# Editing an antibody Fv against the flagellar protein FlgN

The target is flagellar biosynthesis protein FlgN from Tissierellia: MTYDNVKKMIELSLKKKDILIQILKLTTTQASTIENDNIDNLSKILIQKEKLMEEIDILDRDFLSLYNDIKSEEGIDNLEKINIEKYANIKSLKGIVTEINAILNDISMIDRNNTIKMKSNVDKVKSDLKQVKEVKRAYKGYNYEAVESILIDEKQ

The starting antibody Fv: VH: QVQLQESGPGLVKPSETLSLTCTVSGFSISNYILSWIRQPPGKGLEWIGYILRRHTSYFHSPLKSRVTISVDTSKNQFSLKLSSVTAADTAVYYCAKEFIDDSDPGRLTFAFDYWGQGTLVTVSS VL: DIQMTQSPSSLSASVGDRVTITCRASENIDDELAWYQQKQGKAPKLLLYAADNLEDGVPSRFSGSGSGTDYTLTISSLQPEDFATYFCQHYFDLPWTFGQGTKLEIK

Folding the sequences together gives this model.
């Protein structure tokens, strides 16, 4: 049960990582598109990013459900307390979550800069702050942030 | 004018670390996903990995445990280290820049439009 | 990992010939495919992306087609500068992989 639930969390995390790579590519393309003042191309990028963020929301919901199942089954209040000798695949999950957080940090940094640049563009600034909100939501998701704090912990 | 150029030692001894640097001009390294790709003499191309930004490296291959990709934004450079090399690692090594479709930038394309000239690294005892 | 198999491994053709090179993926790649040309001693050059989209500056005699697992690069009337090795590459998911190459030689 717990071993299989960790395996499913790994599968969800790999899917999330693939989607975040796509978002990172679009986010880096957005930076150069803003510099070129191409409003039509900017809209295409933002539409695709929103679609990808909706896919991540589904993965995050499923991840949280499995995380809660493990806590209940093992009688623990956070995943940090899991017996890693018994569930060795936890190390693989920790590695993938570390990669996900690195990607999220890069996306967040670029989106902050993109938002600043877009405020100098008349027609897109107000409506396009959604991009920053989407990254903050993905980054601040309780299911990944809680696991990151426990498994990776730096002070989060 | 977009340019990428690989540099580093052309000869590496078995079990040592292969180390290459790609120097980039005509664009900021922070704005693009960048890759290392290799080609053994007379053989096909093998994607090694990419760097997404200055602090993040992503690898998908049997090489994963031996590969480190890093960036120095102040010099507009990114680097490859491949540890514990064998003769099978003899190849021409390329650095490459992601392609962006200007006509439809929402279309996700992970192809490479600009490549360095390539540098041959020979692993020999 | 998705395997990319090119056919033929090599072929000989004359200037003016129509040439077709095929690329087969081991699973559906949803048109997420690029074609490259590589001349002896040079880096690859991007020709097509998204299976059938021509990169800027590439001559219109190059075209791509296909879907799912089967893709084709066509050169409608071969020119002297087209003798090279051709690679397909998928980018559907990680790892991104290349075909083994097709060497096109002058007859």
């Amino acid at each position: 049960m717990t071993y299989d639930n960790v395996k499913k969390m790994i599968e969800l995390s790999l899917k999330k990582k693939d989607i975040l790579i796509q978002i990172l590519k679009l986010t880096t393309t957005q930076a150069s598109t803003i510099e070129n003042d191409n409003i039509d191309n900017l809209s295409k990028i933002l539409i695709q990013k929103e679609k990808l963020m909706e896919e991540i929301d589904i993965l995050d919901r499923d991840f949280l459900s499995l995380y809660n199942d493990i806590k209940s089954e093992e009688g623990i209040d956070n995943l940090e307390k899991i017996n890693i000798e018994k569930y060795a695949n936890i190390k693989s999950l920790k590695g993938i979550v570390t990669e996900i957080n690195a990607i999220l940090n890069d996306i967040s940094m670029i989106d902050r800069n993109n938002t600043i640049k877009m405020k100098s563009n008349v027609d897109k600034v107000k409506s396009d702050l959604k991009q920053v909100k989407e990254v903050k939501r993905a980054y601040k998701g309780y299911n990944y942030e809680a696991v990151e704090s426990i498994l990776i912990d730096e002070k989060q | 004018q977009v340019q990428l150029q690989e540099s580093g030692p052309g000869l590496v001894k078995p079990s040592e670390t292969l180390s290459l640097t790609c120097t980039v001009s005509g664009f900021s390294i922070s704005n693009y996903i960048l890759s290392w790709i290799r080609q053994p003499p007379g053989k096909g191309l093998e994607w090694i990995g990419y760097i997404l930004r200055r602090h993040t490296s992503y690898f998908h291959s049997p090489l994963k445990s031996r590969v480190t990709i890093s960036v120095d934004t102040s010099k507009n450079q990114f680097s490859l280290k491949l540890s514990s090399v064998t003769a099978a690692d003899t190849a021409v090594y390329y650095c490459a820049k992601e392609f962006i479709d200007d006509s439809d930038p929402g279309r996700l394309t992970f192809a490479f439009d600009y490549w360095g000239q390539g540098t041959l690294v020979t692993v020999s005892s | 990992d998705i395997q990319m198999t090119q056919s033929p491994s090599s072929l000989s053709a004359s200037v003016g010939d129509r040439v077709t090179i095929t690329c087969r993926a081991s699973e559906n790649i949803d048109d997420e495919l690029a074609w490259y040309q590589q001349k002896q001693g040079k880096a690859p050059k991007l020709l097509l992306y998204a299976a059938d989209n021509l990169e800027d500056g590439v001559p219109s005699r190059f075209s791509g087609s296909g879907s799912g697992t089967d893709y084709t690069l066509t050169i409608s009337s071969l020119q002297p500068e087209d003798f090279a090795t051709y690679f397909c590459q998928h980018y559907f998911d990680l790892p991104w992989t290349f075909g083994q190459g097709t060497k096109l030689e002058i007859k």

The site is helical, mixing hydrophobic target residues such as I21, L24 and I45 with charged ones such as K17, K25 and D106. Every structure and outcome here is computed, not measured. Numbering runs sequentially along each chain, rather than following an antibody scheme.

Each candidate is compared with the template, meaning the best design so far. The first template is the starting Fv, which has no reliably modelled placement on FlgN.

## Heavy-chain Y58R and E98L

The Y58R and E98L candidate gives a predicted loss of affinity. It adds a positive charge to CDR-H2 and removes a negative one from CDR-H3. Neither design docks convincingly, so contacts cannot explain the loss, and the template stays.

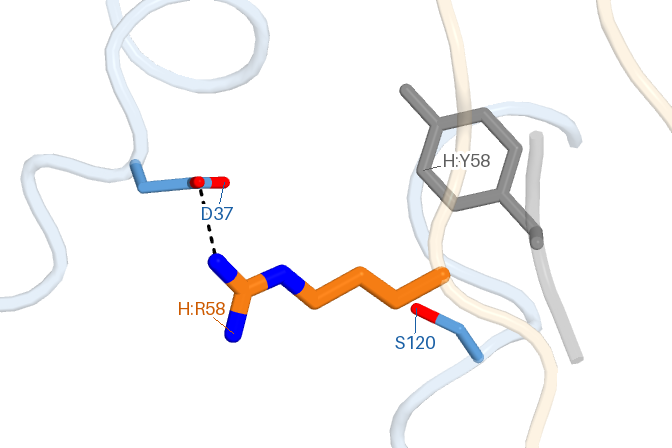
Heavy-chain Y58R near target D37 and S120, with the old binder laid onto the new pose, the old side chain gray, the new one orange and target residues blue. These views use one predicted model apiece and draw its polar contacts as dashes; the description keeps to bonds found in a majority of the models.

## Heavy-chain H55Y and Y58S

Now, when it comes to H55Y with Y58S, predicted binding gets far better. A defined pose appears, with heavy-chain Y55 in CDR-H2 lying against target I21, L24, A102, I103 and D106, and hydrogen bonding to D106 and the A102 backbone. A ring with a polar tip suits that mixed patch. Heavy-chain S58 makes no consistent contact, though shedding a bulky ring may let the loop settle. Either edit could be responsible, and both enter the template.

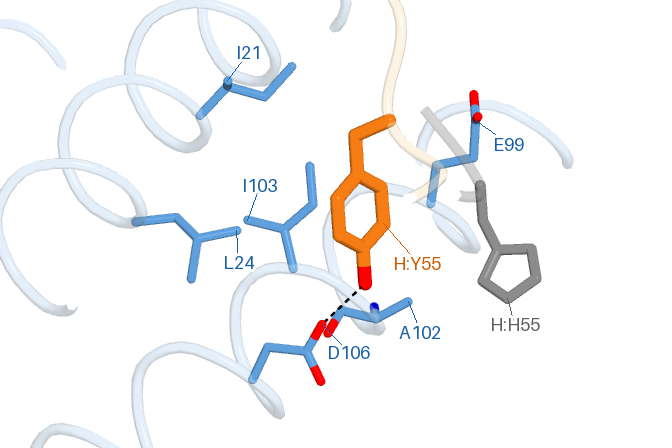
Heavy-chain H55Y with target I21, L24, E99, A102, I103 and D106, the old binder laid onto the new pose.

## Heavy-chain I33P and P105S

I33P with P105S seems to diminish predicted affinity sharply, and no dependable pose remains. In the template, heavy-chain I33 in CDR-H1 only grazes target K25, while P105 in CDR-H3 rests on target T29, N41 and I45. Proline restricts the backbone, so adding one and removing another could disturb both loops. Neither edit is kept.

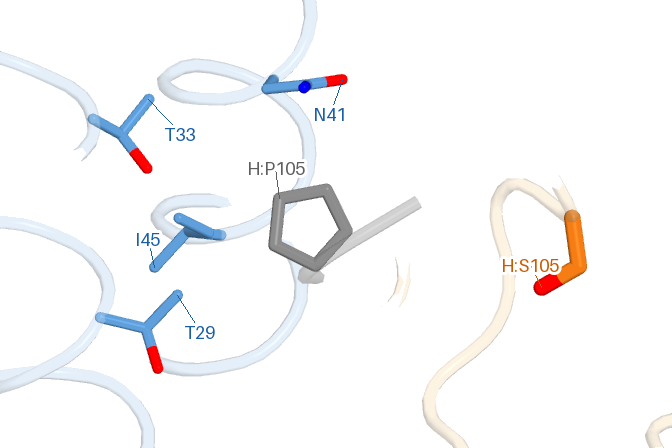
Heavy-chain P105S laid onto the template's pose, with target T29, T33, N41 and I45.

## Heavy-chain Y55I and E98S

Were the binder to take on Y55I and E98S, the predicted result would be a large loss of binding. The placement becomes uncertain again. Isoleucine cannot supply the tyrosine's hydrogen bonds to target A102 and D106, and serine cannot replace the salt bridge from heavy-chain E98 to target K25. Two polar anchors go at once, so the blame cannot be divided. The template stands.

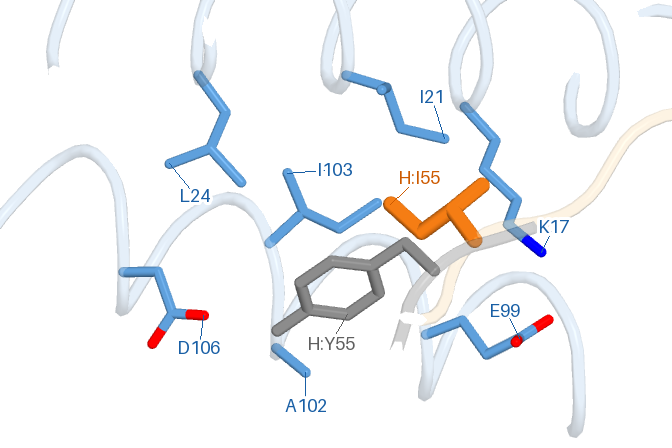
Heavy-chain Y55I laid onto the template's pose, with target K17, I21, L24, E99, A102, I103 and D106.

## Heavy-chain Y55H and F110L

If we introduce Y55H and F110L, what we see is tighter predicted binding. The restored histidine still meets target I21, A102 and I103 and hydrogen bonds to D106, but gives up L24 and the A102 backbone bond. In CDR-H3, heavy-chain F110 sits against target Q22, whereas L110 has no stable partner here.

Elsewhere, heavy-chain S58 reaches target K17, and heavy-chain H60 replaces F59 against target L14. The edited residues themselves lose contacts, so the benefit may come from a slight reseating. Both edits carry forward, and tyrosine at 55 is evidently not needed for the pose.

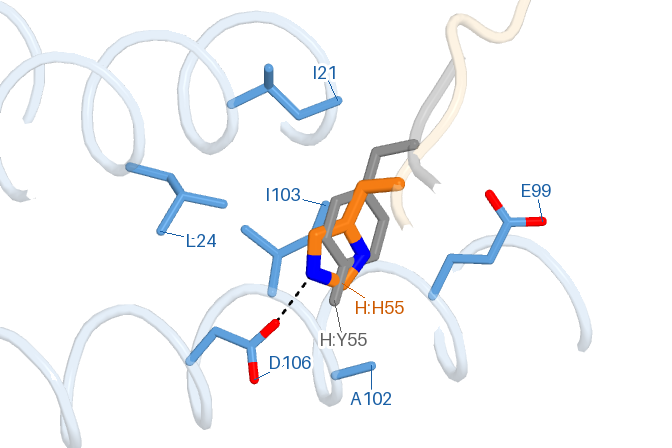
Heavy-chain Y55H with target I21, L24, E99, A102, I103 and D106.

## Heavy-chain L52F

The L52F candidate gives a predicted gain in affinity. This CDR-H2 leucine already covers target I21, L24 and K25, and phenylalanine keeps all three while extending to T28. The broader ring probably covers the hydrophobic helix face better, including the aliphatic stem of the lysine.

Heavy-chain S58 moves from target K17 to L14, and heavy-chain N31 and R53 ease off target T28 and L24, respectively. As the only edit, L52F gets the credit and joins the template.

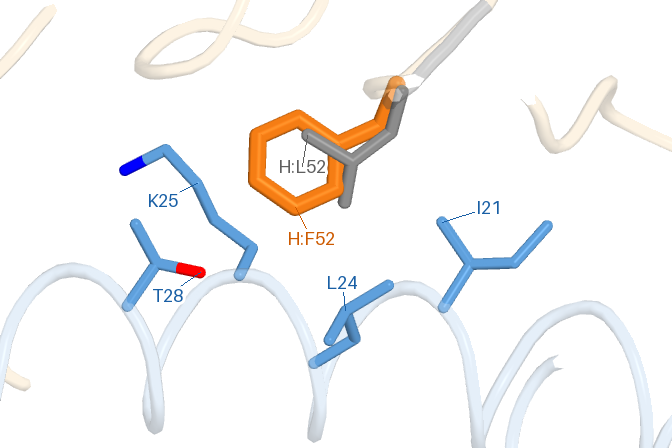
Heavy-chain L52F with target I21, L24, K25 and T28.

## Heavy-chain S30G and E98D

Now for S30G with E98D: modelled binding gets better. Heavy-chain D98 keeps the salt bridge to target K25 without glutamate's additional packing, so the charge seems to matter more than the length. In CDR-H1, G30 brushes target T28, where serine has no lasting contact.

Heavy-chain S58 returns to target K17 with a hydrogen bond, and heavy-chain R53 regains target L24. Heavy-chain I33 and F52 lose target K25 and T28, respectively. The two edits cannot be credited separately, and both are kept.

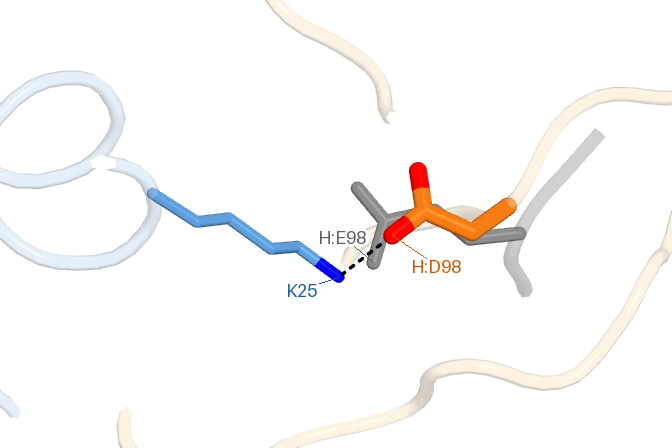
Heavy-chain E98D with target K25.

## Heavy-chain S103N

S103N seems to leave predicted affinity intact. This CDR-H3 position hydrogen bonds to target K44 through its backbone, which asparagine does just as serine does. A new hydrogen bond from heavy-chain R53 to target T28 brings no clear benefit, and the template keeps serine.

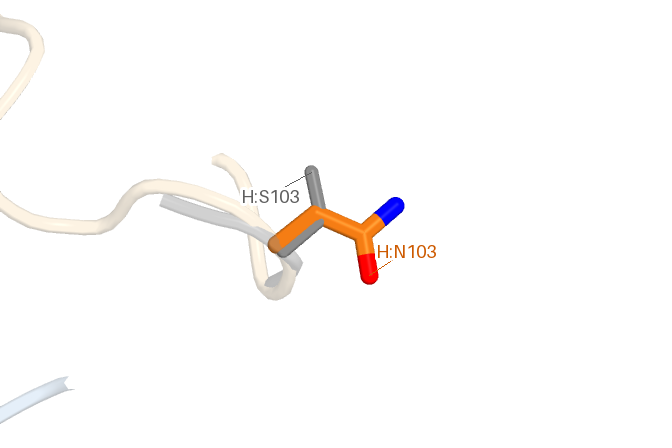
Heavy-chain S103N, with no target residue close enough to be drawn.

## Heavy-chain P105Y and G106T

Were the binder to take on P105Y and G106T, we would expect a large loss of binding. Heavy-chain Y105 keeps proline's contacts with target N41 and I45 and adds T29. T106 skims target L26 and Q48 but loses glycine's light contacts with K44 and I45.

Over in CDR-H2, heavy-chain Y50 leaves target I21, and heavy-chain S58 loses its hydrogen bonds to target K17 and E99. Reshaping the Pro-Gly turn may unsettle the wider interface. The pair is dropped.

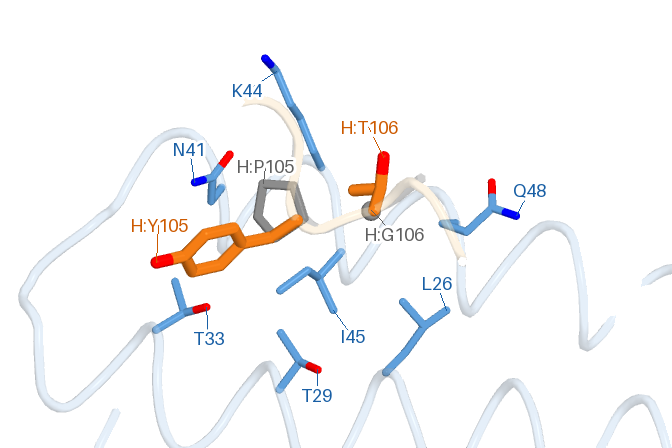
Heavy-chain P105Y and G106T with target L26, T29, T33, N41, K44, I45 and Q48.

## Heavy-chain F52Y and S58D

If we introduce F52Y and S58D, predicted binding holds about steady. Heavy-chain Y52 retains the packing on target I21, L24 and K25 and adds a hydrogen bond to T28. Heavy-chain D58 touches target L14 and forms a salt bridge with K17, in place of serine's hydrogen bonds to K17 and E99. The new polar contacts may only repay the bonds and hydration they cost. The template is unchanged.

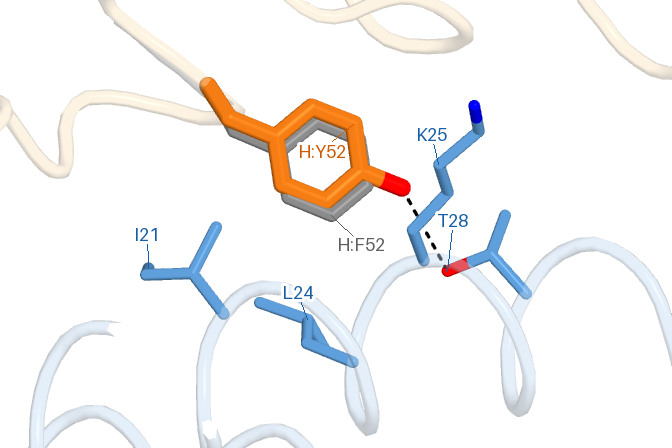
Heavy-chain F52Y with target I21, L24, K25 and T28.

## Heavy-chain R54H

The R54H candidate comes out at about parity in predicted affinity. Neither side chain at this CDR-H2 position holds a persistent target contact, which probably explains why giving up the charge matters so little. Arginine stays.

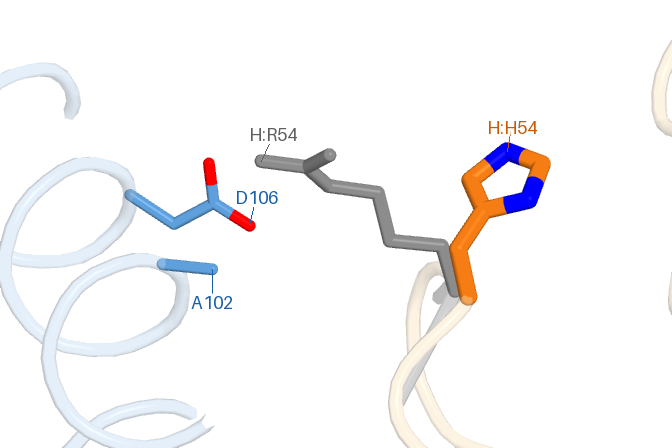
Heavy-chain R54H with target A102 and D106.

## Heavy-chain S103Y and P105R

When it comes to S103Y with P105R, predicted binding gets far worse. Heavy-chain Y103 only glances off target N41 and K44, without the backbone bond to K44, and R105 abandons proline's seat on target N41 and I45. The pose shifts, and heavy-chain S58 loses target K17 and E99. Two large side chains, one bringing positive charge near a lysine, may be too much for this loop tip. Both are discarded.

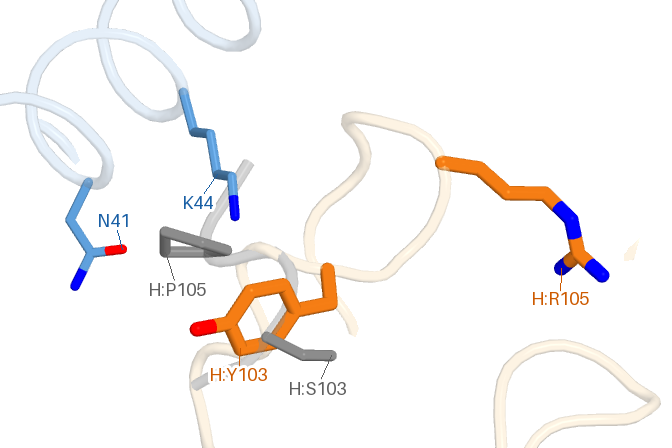
Heavy-chain S103Y and P105R with target N41 and K44, the old binder laid onto the new pose.

## Heavy-chain N31Y

N31Y appears to leave modelled affinity about where it is. In CDR-H1, asparagine hardly reaches target T28, whereas tyrosine packs against it and makes a backbone hydrogen bond to target K25. Heavy-chain I33 also regains K25. However, heavy-chain T109 loses its own backbone bond to that lysine, and heavy-chain S58 loses target E99. The changes plausibly cancel, and the template keeps asparagine.

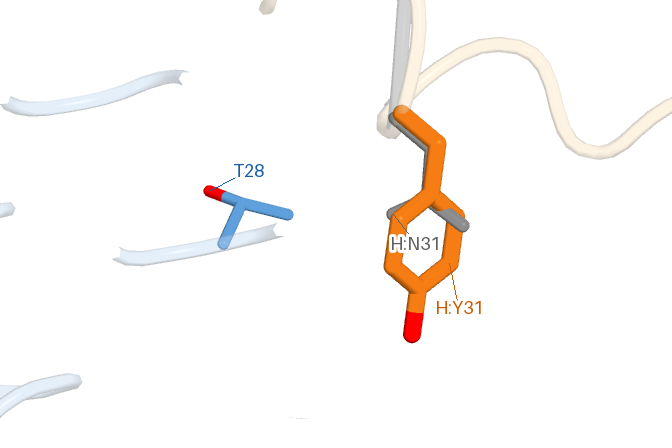
Heavy-chain N31Y with target T28.

## Heavy-chain Y50L and D98Y

Were the binder to take on Y50L and D98Y, the computed result would be much weaker binding. No trustworthy pose survives. The pair removes the CDR-H2 ring resting on target I21 and swaps the charged partner of target K25 for a bulky neutral residue. This fits the earlier losses without an acid at heavy-chain 98, though each includes a second edit. The template stays.

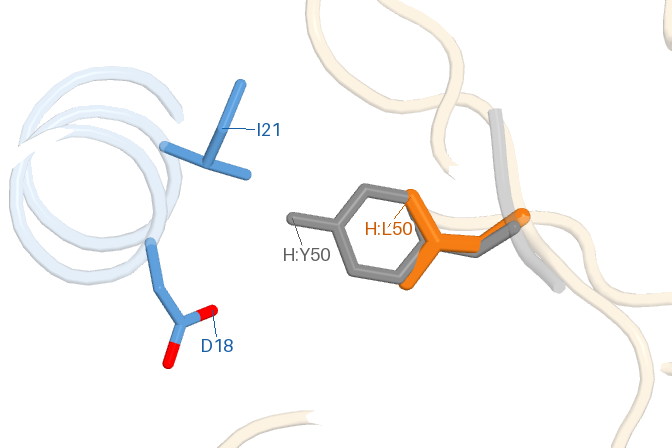
Heavy-chain Y50L laid onto the template's pose, with target D18 and I21.

## Heavy-chain Y50S and F99V

If we introduce Y50S and F99V, what we see is far looser predicted binding. Heavy-chain S50 no longer reaches target I21, and V99 in CDR-H3 lacks the backbone hydrogen bond that F99 makes to target K25. Heavy-chain F52 picks up target T28, but heavy-chain R53 and S58 let go of target L24 and K17, respectively. Either lost ring may help hold the loops in place. Neither edit is kept.

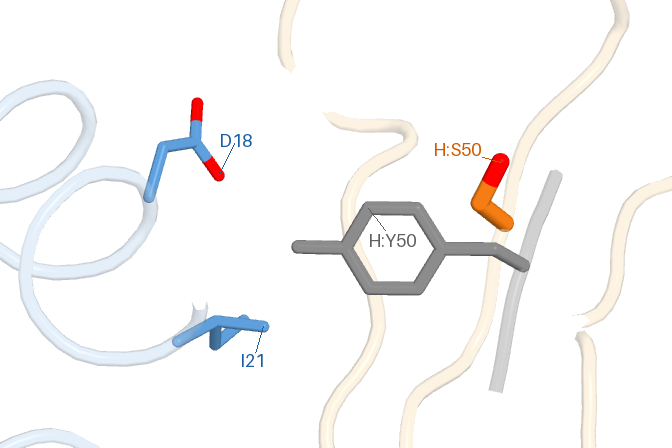
Heavy-chain Y50S with target D18 and I21.

## Heavy-chain G106L

The G106L candidate gives a large predicted loss of affinity. Glycine lies lightly against target L26, K44, I45 and Q48, while leucine presses on N41, K44 and I45. Its neighbours pay for this: heavy-chain S103 and T109 lose their backbone bonds to target K44 and K25, respectively, and heavy-chain P105 comes off target I45. This lone edit suggests that the turn needs glycine's small size or backbone freedom, so glycine stays.

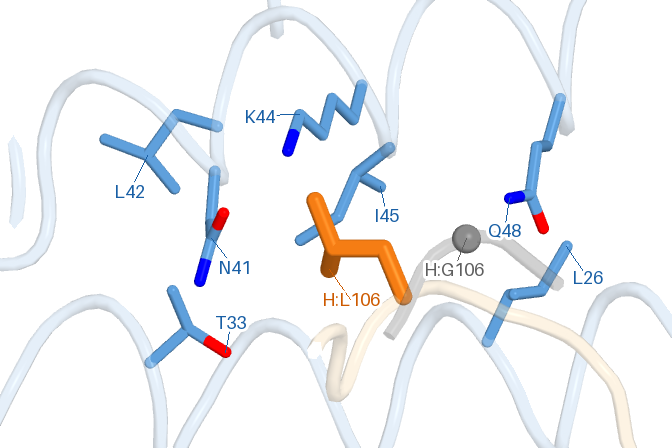
Heavy-chain G106L with target L26, T33, N41, L42, K44, I45 and Q48.

## The resulting design and what FlgN wants

The best design comes from the S30G and E98D candidate: VH: QVQLQESGPGLVKPSETLSLTCTVSGFSIGNYILSWIRQPPGKGLEWIGYIFRRHTSSFHSPLKSRVTISVDTSKNQFSLKLSSVTAADTAVYYCAKDFIDDSDPGRLTLAFDYWGQGTLVTVSS VL: DIQMTQSPSSLSASVGDRVTITCRASENIDDELAWYQQKQGKAPKLLLYAADNLEDGVPSRFSGSGSGTDYTLTISSLQPEDFATYFCQHYFDLPWTFGQGTKLEIK

It carries heavy-chain S30G, L52F, Y58S, E98D and F110L, with position 55 back at histidine. Its modelled interface is confident, and its predicted binding is far better than the starting Fv's.

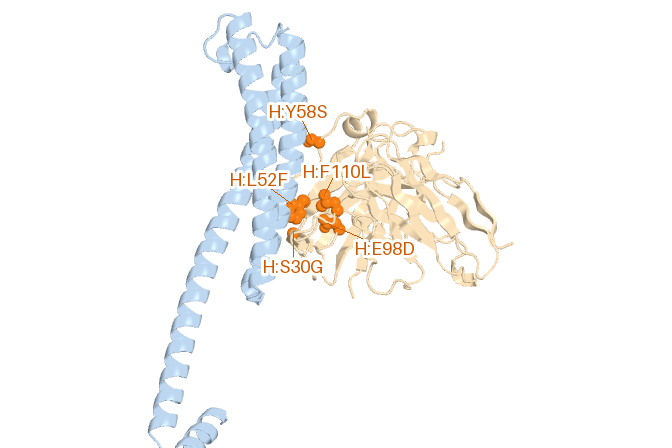
The whole final complex, with the target pale blue, the binder pale orange and side chains that differ from the start as orange spheres.

In CDR-H2, the predictions favor aromatic cover for target I21, L24 and K25, supplied by heavy-chain Y50 and F52. They also favor a hydrogen-bonding ring at heavy-chain 55 for target D106, and a small polar residue at heavy-chain 58 for target K17.

In CDR-H3, they favor an acid at heavy-chain 98 facing target K25, which also takes backbone bonds from heavy-chain F99 and T109. The compact heavy-chain P105-G106 turn suits target N41, K44 and I45. Heavy-chain L108 covers target Q22, L26 and L52, and heavy-chain L110 ends up against Q22. Light-chain D93 pairs with target K15, despite sitting near the like-charged D18, on which light-chain L94 rests, though none of these three positions, 108, 93 or 94, is varied here.

The predictions argue most directly against bulk at heavy-chain 106. On the evidence of paired edits, they also discourage replacing heavy-chain P105, removing the Y50 ring or neutralizing position 98. Extra contacts at an edited residue are not enough when the surrounding loops lose theirs.